Q: What are the target and the starting binder?

A: The target is a putative amidase domain-containing protein from Eubacteriales, possibly just one domain of it: MLKTYPYNREKAAVYAKKWAFERNPRYMRFDGIGGDCTSFVSQCLFSGGAVMNYARDVGWYYNSPTDRAAAWSGVPYLYNFLTRNRSVGPFAEQTEADGIETGDLIQLGDAAGRWYHSLFVSGFEGSDPLVTTHTFDAFARPLSSYTFSFVRYLHIIAVRNW

The binder is a 122-residue nanobody, numbered sequentially rather than by an antibody scheme: QVQLVESGGGVVQAGGSLRLSCAASGSTFTIDAMAWYRQAPGNVRRLVAAINSESGGTNYEDSVRGRFTISRDNAENTVSLQMNSLKPEDTAIYYCNVVYARPPSVFFKTSWGQGTQVTVSS

This is the structural model for those sequences.
């Protein structure tokens, strides 16, 4: 029977701090080939106890540079996986700015409607999220210091596993 | 409470240099990172350079890479920004920023300095 387990926001935050200006050698670098931001936030979720989902085409996993899901490293694919996942792995709901907390994700969109950036929430300054991401690397940077046309907030609900 | 005091701003000709300094004081806390941001009129405050306190790793905004150098003195809780080959587009208010958490928390907070004006004339 599929069970729900808590997402460890503290472990995820520790991972984000450690790797903010570094690249974990267990993972391929995506800098220069679309950006490393989504793989970085996937690594944060995984460190927080998220379990990989090996469903072909629609899963969320990383085994090697040549054996990985689009959702692991692609901004819109991660959103689709998290918000639609009824099976093994992390799942999320889209919420408003006041519904997120440390360990959650934020994504940015441009005026053309392209979702291009994934951000990990490391903390807050008042109501302003402090985000950690790759490409360009940032640690606890205020969301208000970014320029974007659209923003969406993903509250990580939990992790499912057998 | 962390208090931050910036110094070293001013007016300089294009191609010149300035060194900004920022001292953190006011409590016994561990600073996890220090950074410089800048804000030109009509724009948001944008990241210029950051340094991780533990690893010493740095990051620079592309337009300043190779011209600016961030450095820190952990004993004095001081961060500096050496700015060389200055251009008119570097004109802005520069803000010191520190990132910290109160142990045992790993949920981060920031503090800001008051800002120091840098003006680069042609």
């Amino acid at each position: 029977m599929l069970k729900t387990y808590p997402y460890n926001r503290e472990k995820a935050a520790v991972y984000a701090k450690k790797w903010a200006f570094e690249r974990n050698p267990r993972y391929m670098r995506f800098d220069g080939i679309g950006g490393d931001c989504t793989s970085f936030v996937s690594q944060c979720l995984f460190s927080g106890g998220a379990v990989m989902n090996y469903a072909r085409d629609v899963g969320w996993y990383y085994n090697s540079p040549t054996d990985r899901a689009a959702a692991w490293s692609g901004v819109p694919y991660l959103y689709n996986f998290l918000t639609r996942n009824r099976s093994v792995g992390p799942f999320a709901e889209q919420t408003e700015a006041d519904g997120i907390e440390t360990g959650d994700l934020i994504q940015l969109g441009d005026a053309a409607g392209r979702w291009y950036h994934s951000l990990f929430v490391s903390g807050f300054e008042g109501s302003d999220p402090l985000v950690t991401t790759h490409t360009f690397d940032a640690f606890a940077r205020p969301l208000s210091s970014y320029t974007f046309s659209f923003v969406r907030y993903l509250h990580i609900i939990a992790v499912r596993n057998w | 409470q962390v208090q931050l005091v910036e110094s070293g701003g001013g007016v300089v000709q294009a191609g010149g240099s300035l060194r900004l300094s920022c001292a953190a004081s006011g409590s016994t806390f561990t600073i996890d990172a220090m950074a410089w941001y800048r804000q030109a009129p009509g724009n948001v405050r944008r990241l210029v350079a950051a340094i991780n306190s533990e690893s010493g790793g740095t990051n620079y905004e592309d337009s300043v890479r190779g011209r600016f150098t961030i450095s820190r003195d952990n004993a004095e809780n001081t961060v500096s920004l050496q700015m060389n080959s200055l251009k008119p587009e570097d004109t802005a208010i520069y803000y010191c920023n520190v990132v910290y958490a109160r142990p045992p928390s790993v949920f981060f907070k920031t503090s800001w300095g008051q800002g120091t004006q840098v003006t680069v004339s042609s």

Every structure and outcome here is computed, and none is measured in an assay.

Q: Where does the nanobody sit?

A: Its CDR1 lies against the target's Lys17 and Phe139, and CDR2 against Phe21 and Asp137. CDR3 runs along the strand bearing Ser122 and Phe124, while framework residues cover Arg141, Pro142 and Ser145. This sequence is the initial working design, against which a variant is judged.

Q: What does the binder swap Phe107His do in CDR3?

A: The model rates it less likely to bind. Phe107 packs against the target's Glu10 and Thr102. Histidine keeps Thr102 and hydrogen-bonds to it but loses Glu10, while the binder's Val106 picks up Ala13. This exchange does not clearly explain the drop.

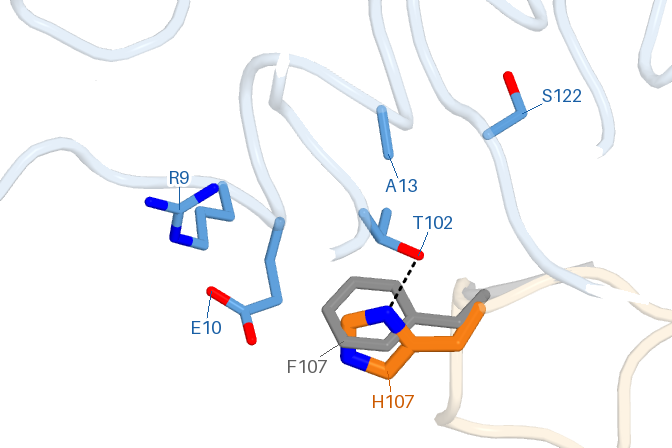
Phe107His near the target's Glu10 and Thr102, with the old side chain gray, the new one orange and target residues blue. Each close-up shows one of several predicted models, with close polar atoms joined by dashes; the text counts only contacts that most of the models share.

Q: And Ser55Asn+Gly57Tyr+Phe107Tyr?

A: Predicted binding becomes far less likely. In CDR2, Ser55 and Gly57 only graze the target's Glu22 and Phe21. The variant has no reliable placement, so its contacts are unknown. Replacing glycine with a ring could strain the loop, but no swap is isolated.

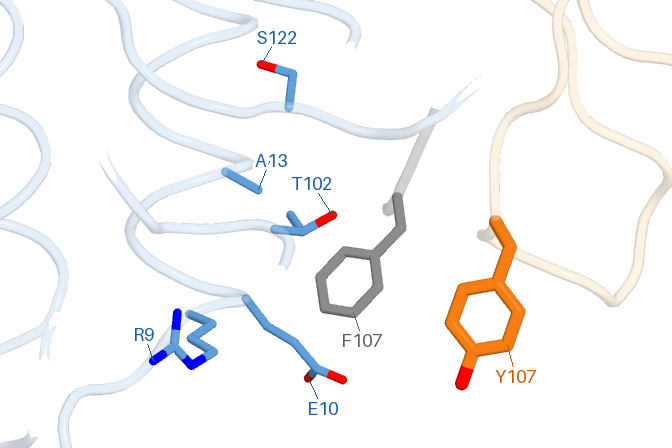
Phe107Tyr overlaid on the earlier pose, near the target's Glu10 and Thr102.

Q: What about Asn59Asp in CDR2?

A: This variant is much less likely to bind, by the model. Asn59 rests on the target's Phe21 and Asp137 and hydrogen-bonds to the latter's backbone. Aspartate keeps the shape and adds a negative charge, but with no dependable pose, the cause of the drop in this background stays open.

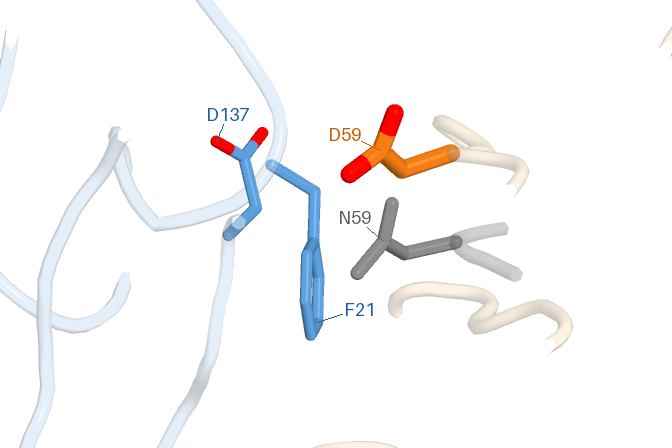
Asn59Asp beside the target's Phe21 and Asp137.

Q: How does Ser55Thr+Lys109Thr+Thr110Leu fare?

A: The model finds it more likely to bind, and it becomes the working design. In CDR3, Lys109 hardly reaches the target, whereas Thr109 hydrogen-bonds to the backbone of Phe124. Leu110 gives up threonine's hydrogen bond to Glu125 but packs against Glu125, Leu130 and Pro142, a largely nonpolar patch that plausibly suits leucine. Thr55 only brushes Lys18 and Glu22. The credit belongs to the set.

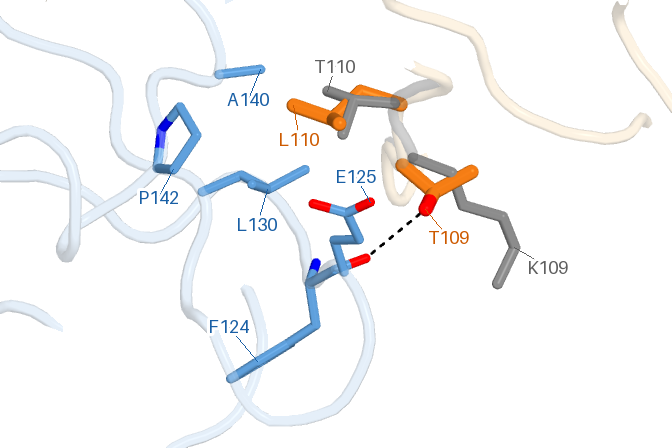
Thr110Leu and Lys109Thr by the target's Phe124, Glu125, Leu130 and Pro142.

Q: What follows from Thr55Asn+Gly57Phe+Asn59Phe?

A: Binding is far less likely in the prediction, which settles on no pose. Phenylalanine lacks the amide with which Asn59 can bond to the target's Asp137, and the added rings may crowd the area around Phe21. Neither cause is established.

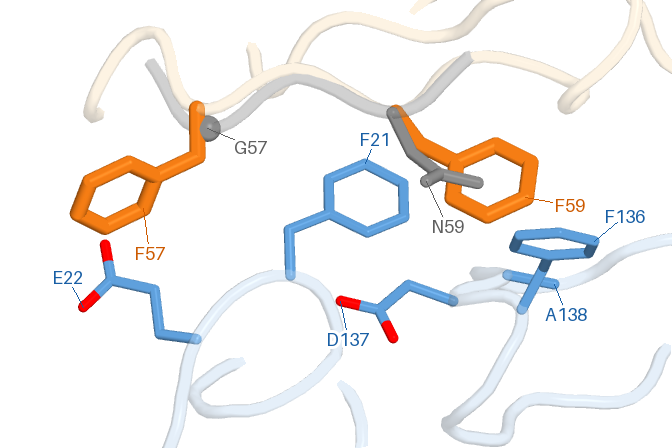
Asn59Phe and Gly57Phe overlaid on the earlier pose, near the target's Phe21 and Asp137.

Q: What does Ala33Asn do in CDR1?

A: The modelled likelihood of binding is about unchanged. Asparagine sits against the target's Phe139 as alanine does, while the binder's Asp32 loses touch with that ring. The position seems to tolerate a somewhat larger polar residue, but the working design keeps alanine.

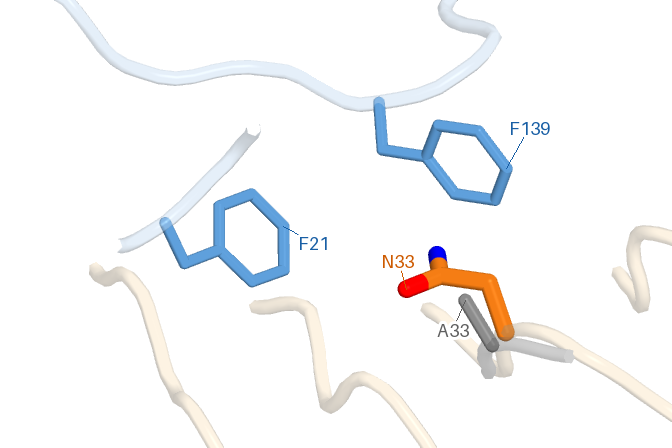
Ala33Asn next to the target's Phe21 and Phe139.

Q: And Phe108Leu in CDR3?

A: It is more likely to bind, by the model, and is carried forward. Leucine keeps the backbone hydrogen bonds to the target's Ser122 and Phe124 and the packing on Ser122 and Phe139. It loses Lys17, and the binder's Val99 loses Phe139. Lost contacts do not explain a gain, though a smaller hydrophobic side chain may fit more easily beside the strand.

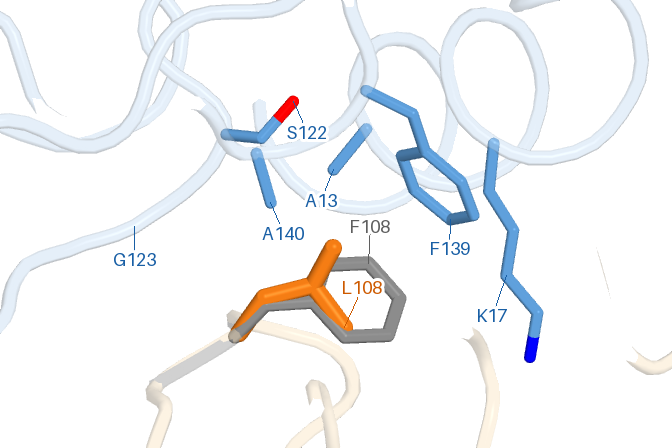
Phe108Leu among the target's Lys17, Ser122 and Phe139.

Q: What happens with Ala50Tyr+Leu108Arg+Thr109Ile?

A: The model makes binding much less likely and cannot place the nanobody with confidence. Tyrosine adds bulk where Ala50 already meets the target's Phe21. Arginine brings positive charge toward Lys17, and isoleucine removes the hydroxyl available to Phe124's backbone. Any of these could contribute.

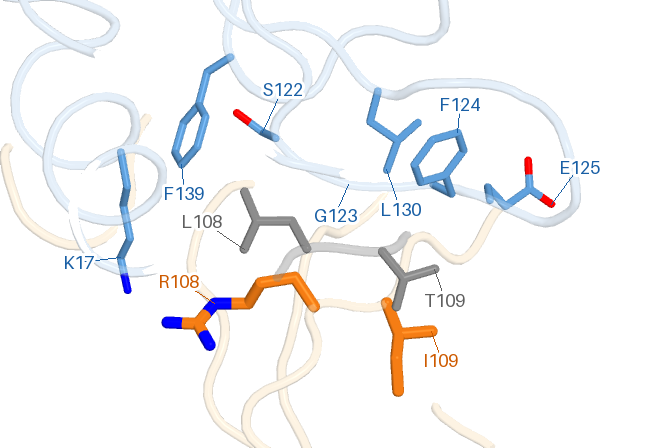
Leu108Arg and Thr109Ile overlaid on the earlier pose, near the target's Lys17, Ser122, Phe124 and Phe139.

Q: How about Asn59Gly+Val99Thr+Leu110Arg?

A: Again the variant is far less likely to bind, and the model offers no trustworthy pose. Glycine removes the side chain facing the target's Phe21 and Asp137. Threonine puts a hydroxyl where Val99 meets Ala140, and arginine puts a charge by Leu130 and Pro142. Disturbed nonpolar packing is a possible cause.

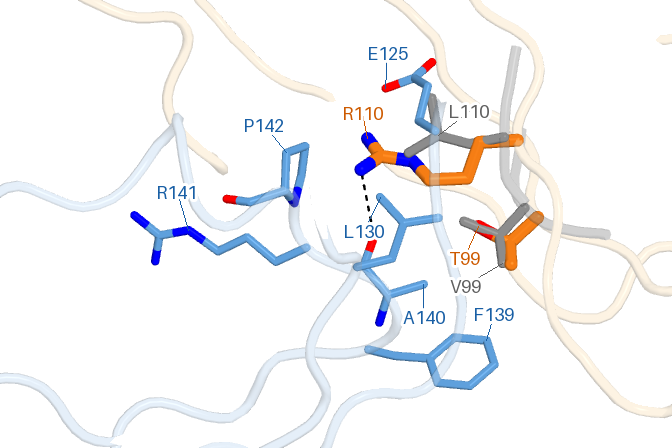
Leu110Arg and Val99Thr by the target's Glu125, Leu130, Ala140 and Pro142.

Q: What does Asp32Tyr do in CDR1?

A: The predicted chance of binding falls sharply. Tyrosine still packs on the target's Lys17 and Phe139 but cannot make aspartate's salt bridge to Lys17. CDR3 changes too: Val99 regains Phe139, but Phe107 leaves Arg9, and Leu108 loses its packing and backbone bond with Ser122. The charge pair probably helps hold the binder in register.

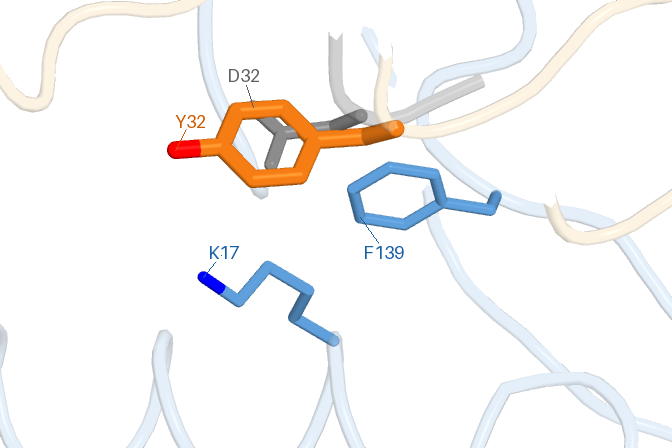
Asp32Tyr facing the target's Lys17 and Phe139.

Q: And Asp32Tyr+Ala33Glu+Leu108Phe?

A: It is much less likely to bind, by the model, with no clear placement. It removes the acid paired with the target's Lys17 and reverses the favorable leucine swap. Glutamate at neighboring position 33, which faces Phe139, does not rescue it.

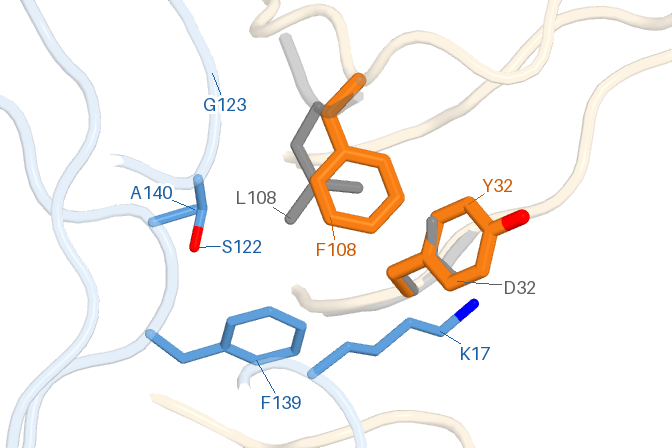
Leu108Phe and Asp32Tyr overlaid on the earlier pose, near the target's Lys17, Ser122 and Phe139.

Q: What comes of Thr55Ala+Leu108Thr+Thr109Tyr?

A: Modelled binding is far less likely, and the pose is unresolved. Thr55 only grazes the target's Glu22, so the CDR3 swaps are the likelier suspects. Threonine offers Phe139 less nonpolar surface than leucine, and tyrosine may be too long to mimic Thr109's bond to Phe124.

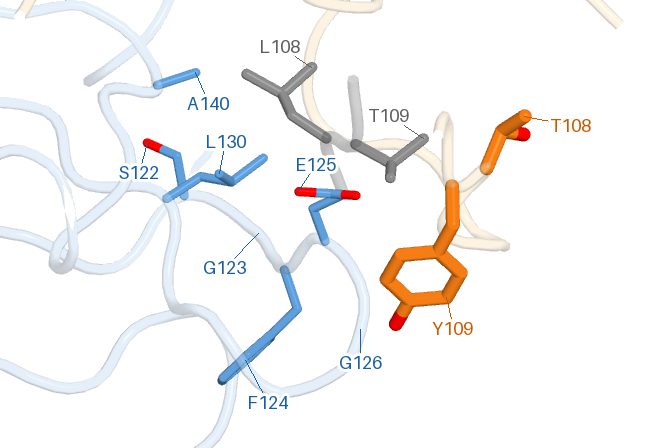
Leu108Thr and Thr109Tyr overlaid on the earlier pose, along the target's Ser122, Phe124 and Glu125.

Q: What about Ala33Asn+Asn59Asp+Phe107Met?

A: By the model it is more likely to bind, and it takes over as the working design. Asn33 stays against the target's Phe139. Asp59 keeps Phe21 and the bond to Asp137's backbone despite the like charges, and adds Phe136. The binder's Leu47 and Glu61 also reach Phe136, and Val99 regains Phe139.

Met107 makes no lasting contact, giving up Arg9, Glu10, Ala13 and Thr102. The binder's Val106 lets go of Glu10 and Val14, and Leu108 loses its backbone bond to Ser122. Releasing the CDR3 tip may let the nanobody settle toward Phe136. Singly, in earlier backgrounds, Ala33Asn is neutral and Asn59Asp strongly unfavorable, so context matters, and no one swap can claim the gain.

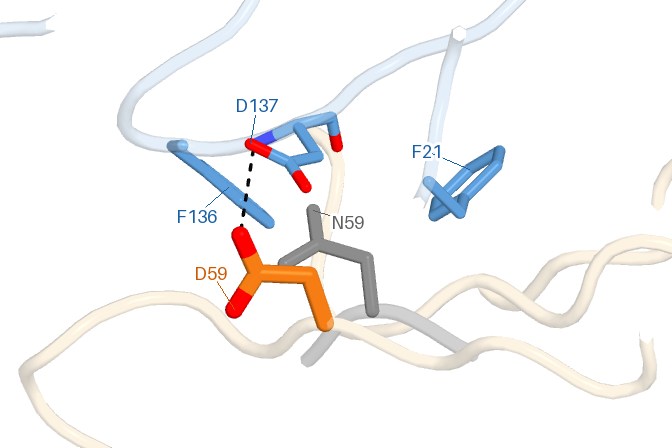
Asn59Asp with the target's Phe21, Phe136 and Asp137.

Q: How does Asp32Tyr+Asn33Ala+Asp59Asn do?

A: The model judges it far less likely to bind. Tyr32 touches the target's Lys17 and Phe139 without the salt bridge, and Ala33 keeps Phe139. Asn59 retains its bond to Asp137 but loses Phe21 and Phe136. The result matches the other Tyr32 variants, though the reversions may contribute.

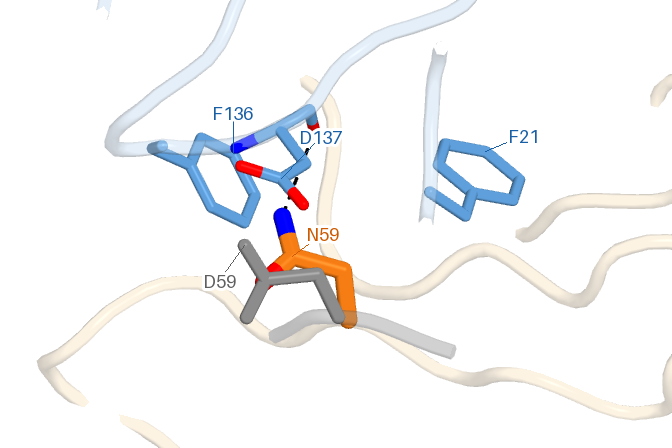
Asp59Asn by the target's Phe21, Phe136 and Asp137.

Q: And Phe29Leu+Asn52Thr+Leu110Glu?

A: Predicted binding is much less likely, with no firm pose. Phe29 has no stable target contact but may support CDR1, and Asn52 rests on the target's Phe21. Glu110 would replace nonpolar packing with a negative charge beside Glu125, a plausible but untested cause.

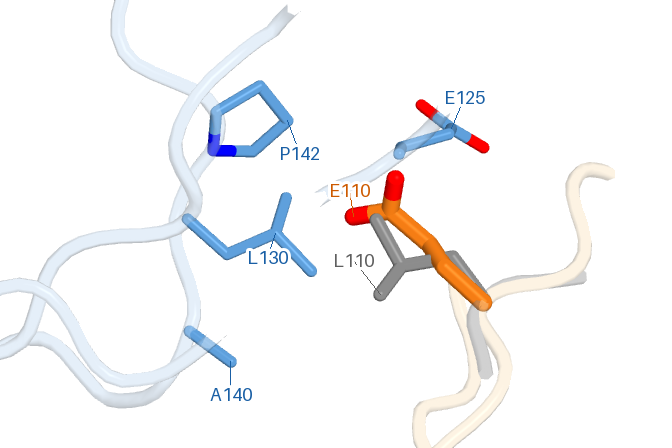
Leu110Glu overlaid on the earlier pose, near the target's Glu125, Leu130 and Pro142.

Q: What does Asp32Thr+Asp59Leu+Leu110Phe give?

A: It gives a variant far less likely to bind, which the model cannot position reliably. Threonine cannot form a salt bridge with the target's Lys17, and leucine has no polar group for Asp137's backbone. These losses obscure whether phenylalanine fits by Leu130.

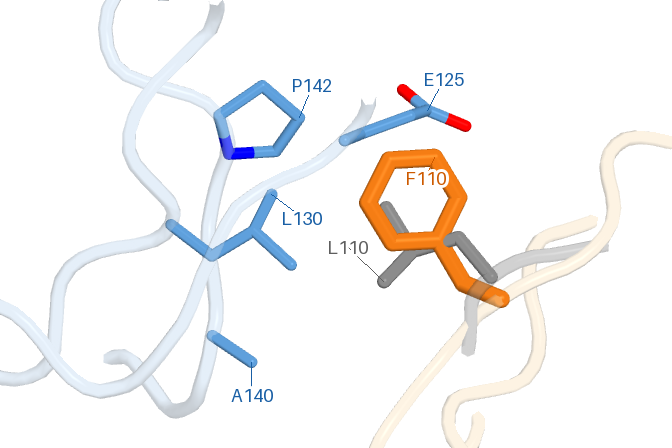
Leu110Phe overlaid on the earlier pose, near the target's Glu125, Leu130 and Pro142.

Q: What about Ala50Gly+Thr58Ile+Leu110Trp?

A: Here too the model makes binding much less likely and leaves the placement uncertain. Glycine removes the methyl touching the target's Phe21, which Thr58 barely reaches. Tryptophan may overfill leucine's spot between Glu125, Leu130 and Pro142, but it is not tried alone.

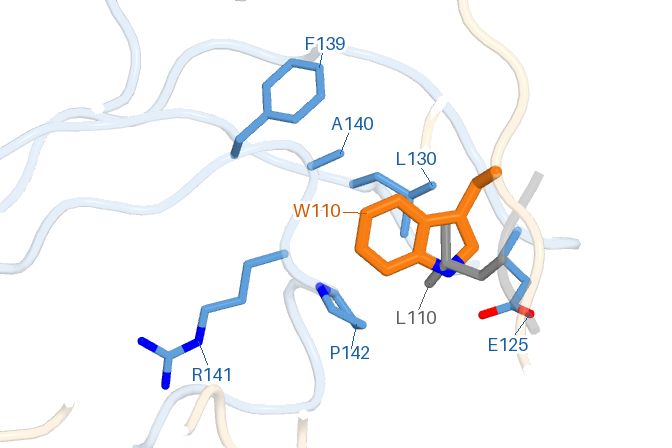
Leu110Trp among the target's Glu125, Leu130 and Pro142.

Q: Which design is best overall?

A: The one carrying Ala33Asn+Ser55Thr+Asn59Asp+Phe107Met+Phe108Leu+Lys109Thr+Thr110Leu. By the model it is far more likely to bind than the start, and its predicted interface is confident.

Its sequence is: QVQLVESGGGVVQAGGSLRLSCAASGSTFTIDNMAWYRQAPGNVRRLVAAINSETGGTDYEDSVRGRFTISRDNAENTVSLQMNSLKPEDTAIYYCNVVYARPPSVMLTLSWGQGTQVTVSS

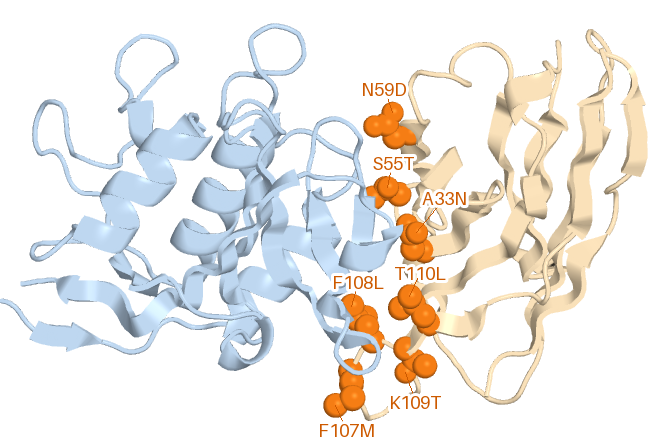
The final complex, with the target pale blue, the binder pale orange and side chains that differ from the start as orange spheres.

Q: What does this target want from a binder?

A: The predictions favor an acid at binder position 32 to pair with the target's Lys17, and leucine over phenylalanine at 108, against Ser122 and Phe139. Thr109 and Leu110 are favored as part of a set, with leucine covering Leu130 and Pro142. Position 59 suits a short polar side chain that bonds to Asp137's backbone, with aspartate favored only alongside Asn33 and Met107. Position 107 need not touch the target.

The best design also keeps the binder's Ala50 and Asn52 on Phe21, and Val99 on Phe139 and Ala140. From the framework, Tyr37, Val44 and Leu47 cover Phe136, Arg141, Pro142 and Ser145, and Trp112 hydrogen-bonds to Glu125.

The clearest thing to avoid is Tyr32, which costs the salt bridge. The predictions also lean against rings at 57, charged or aromatic residues at 110, and arginine or threonine at 108, though that evidence comes only from combined swaps.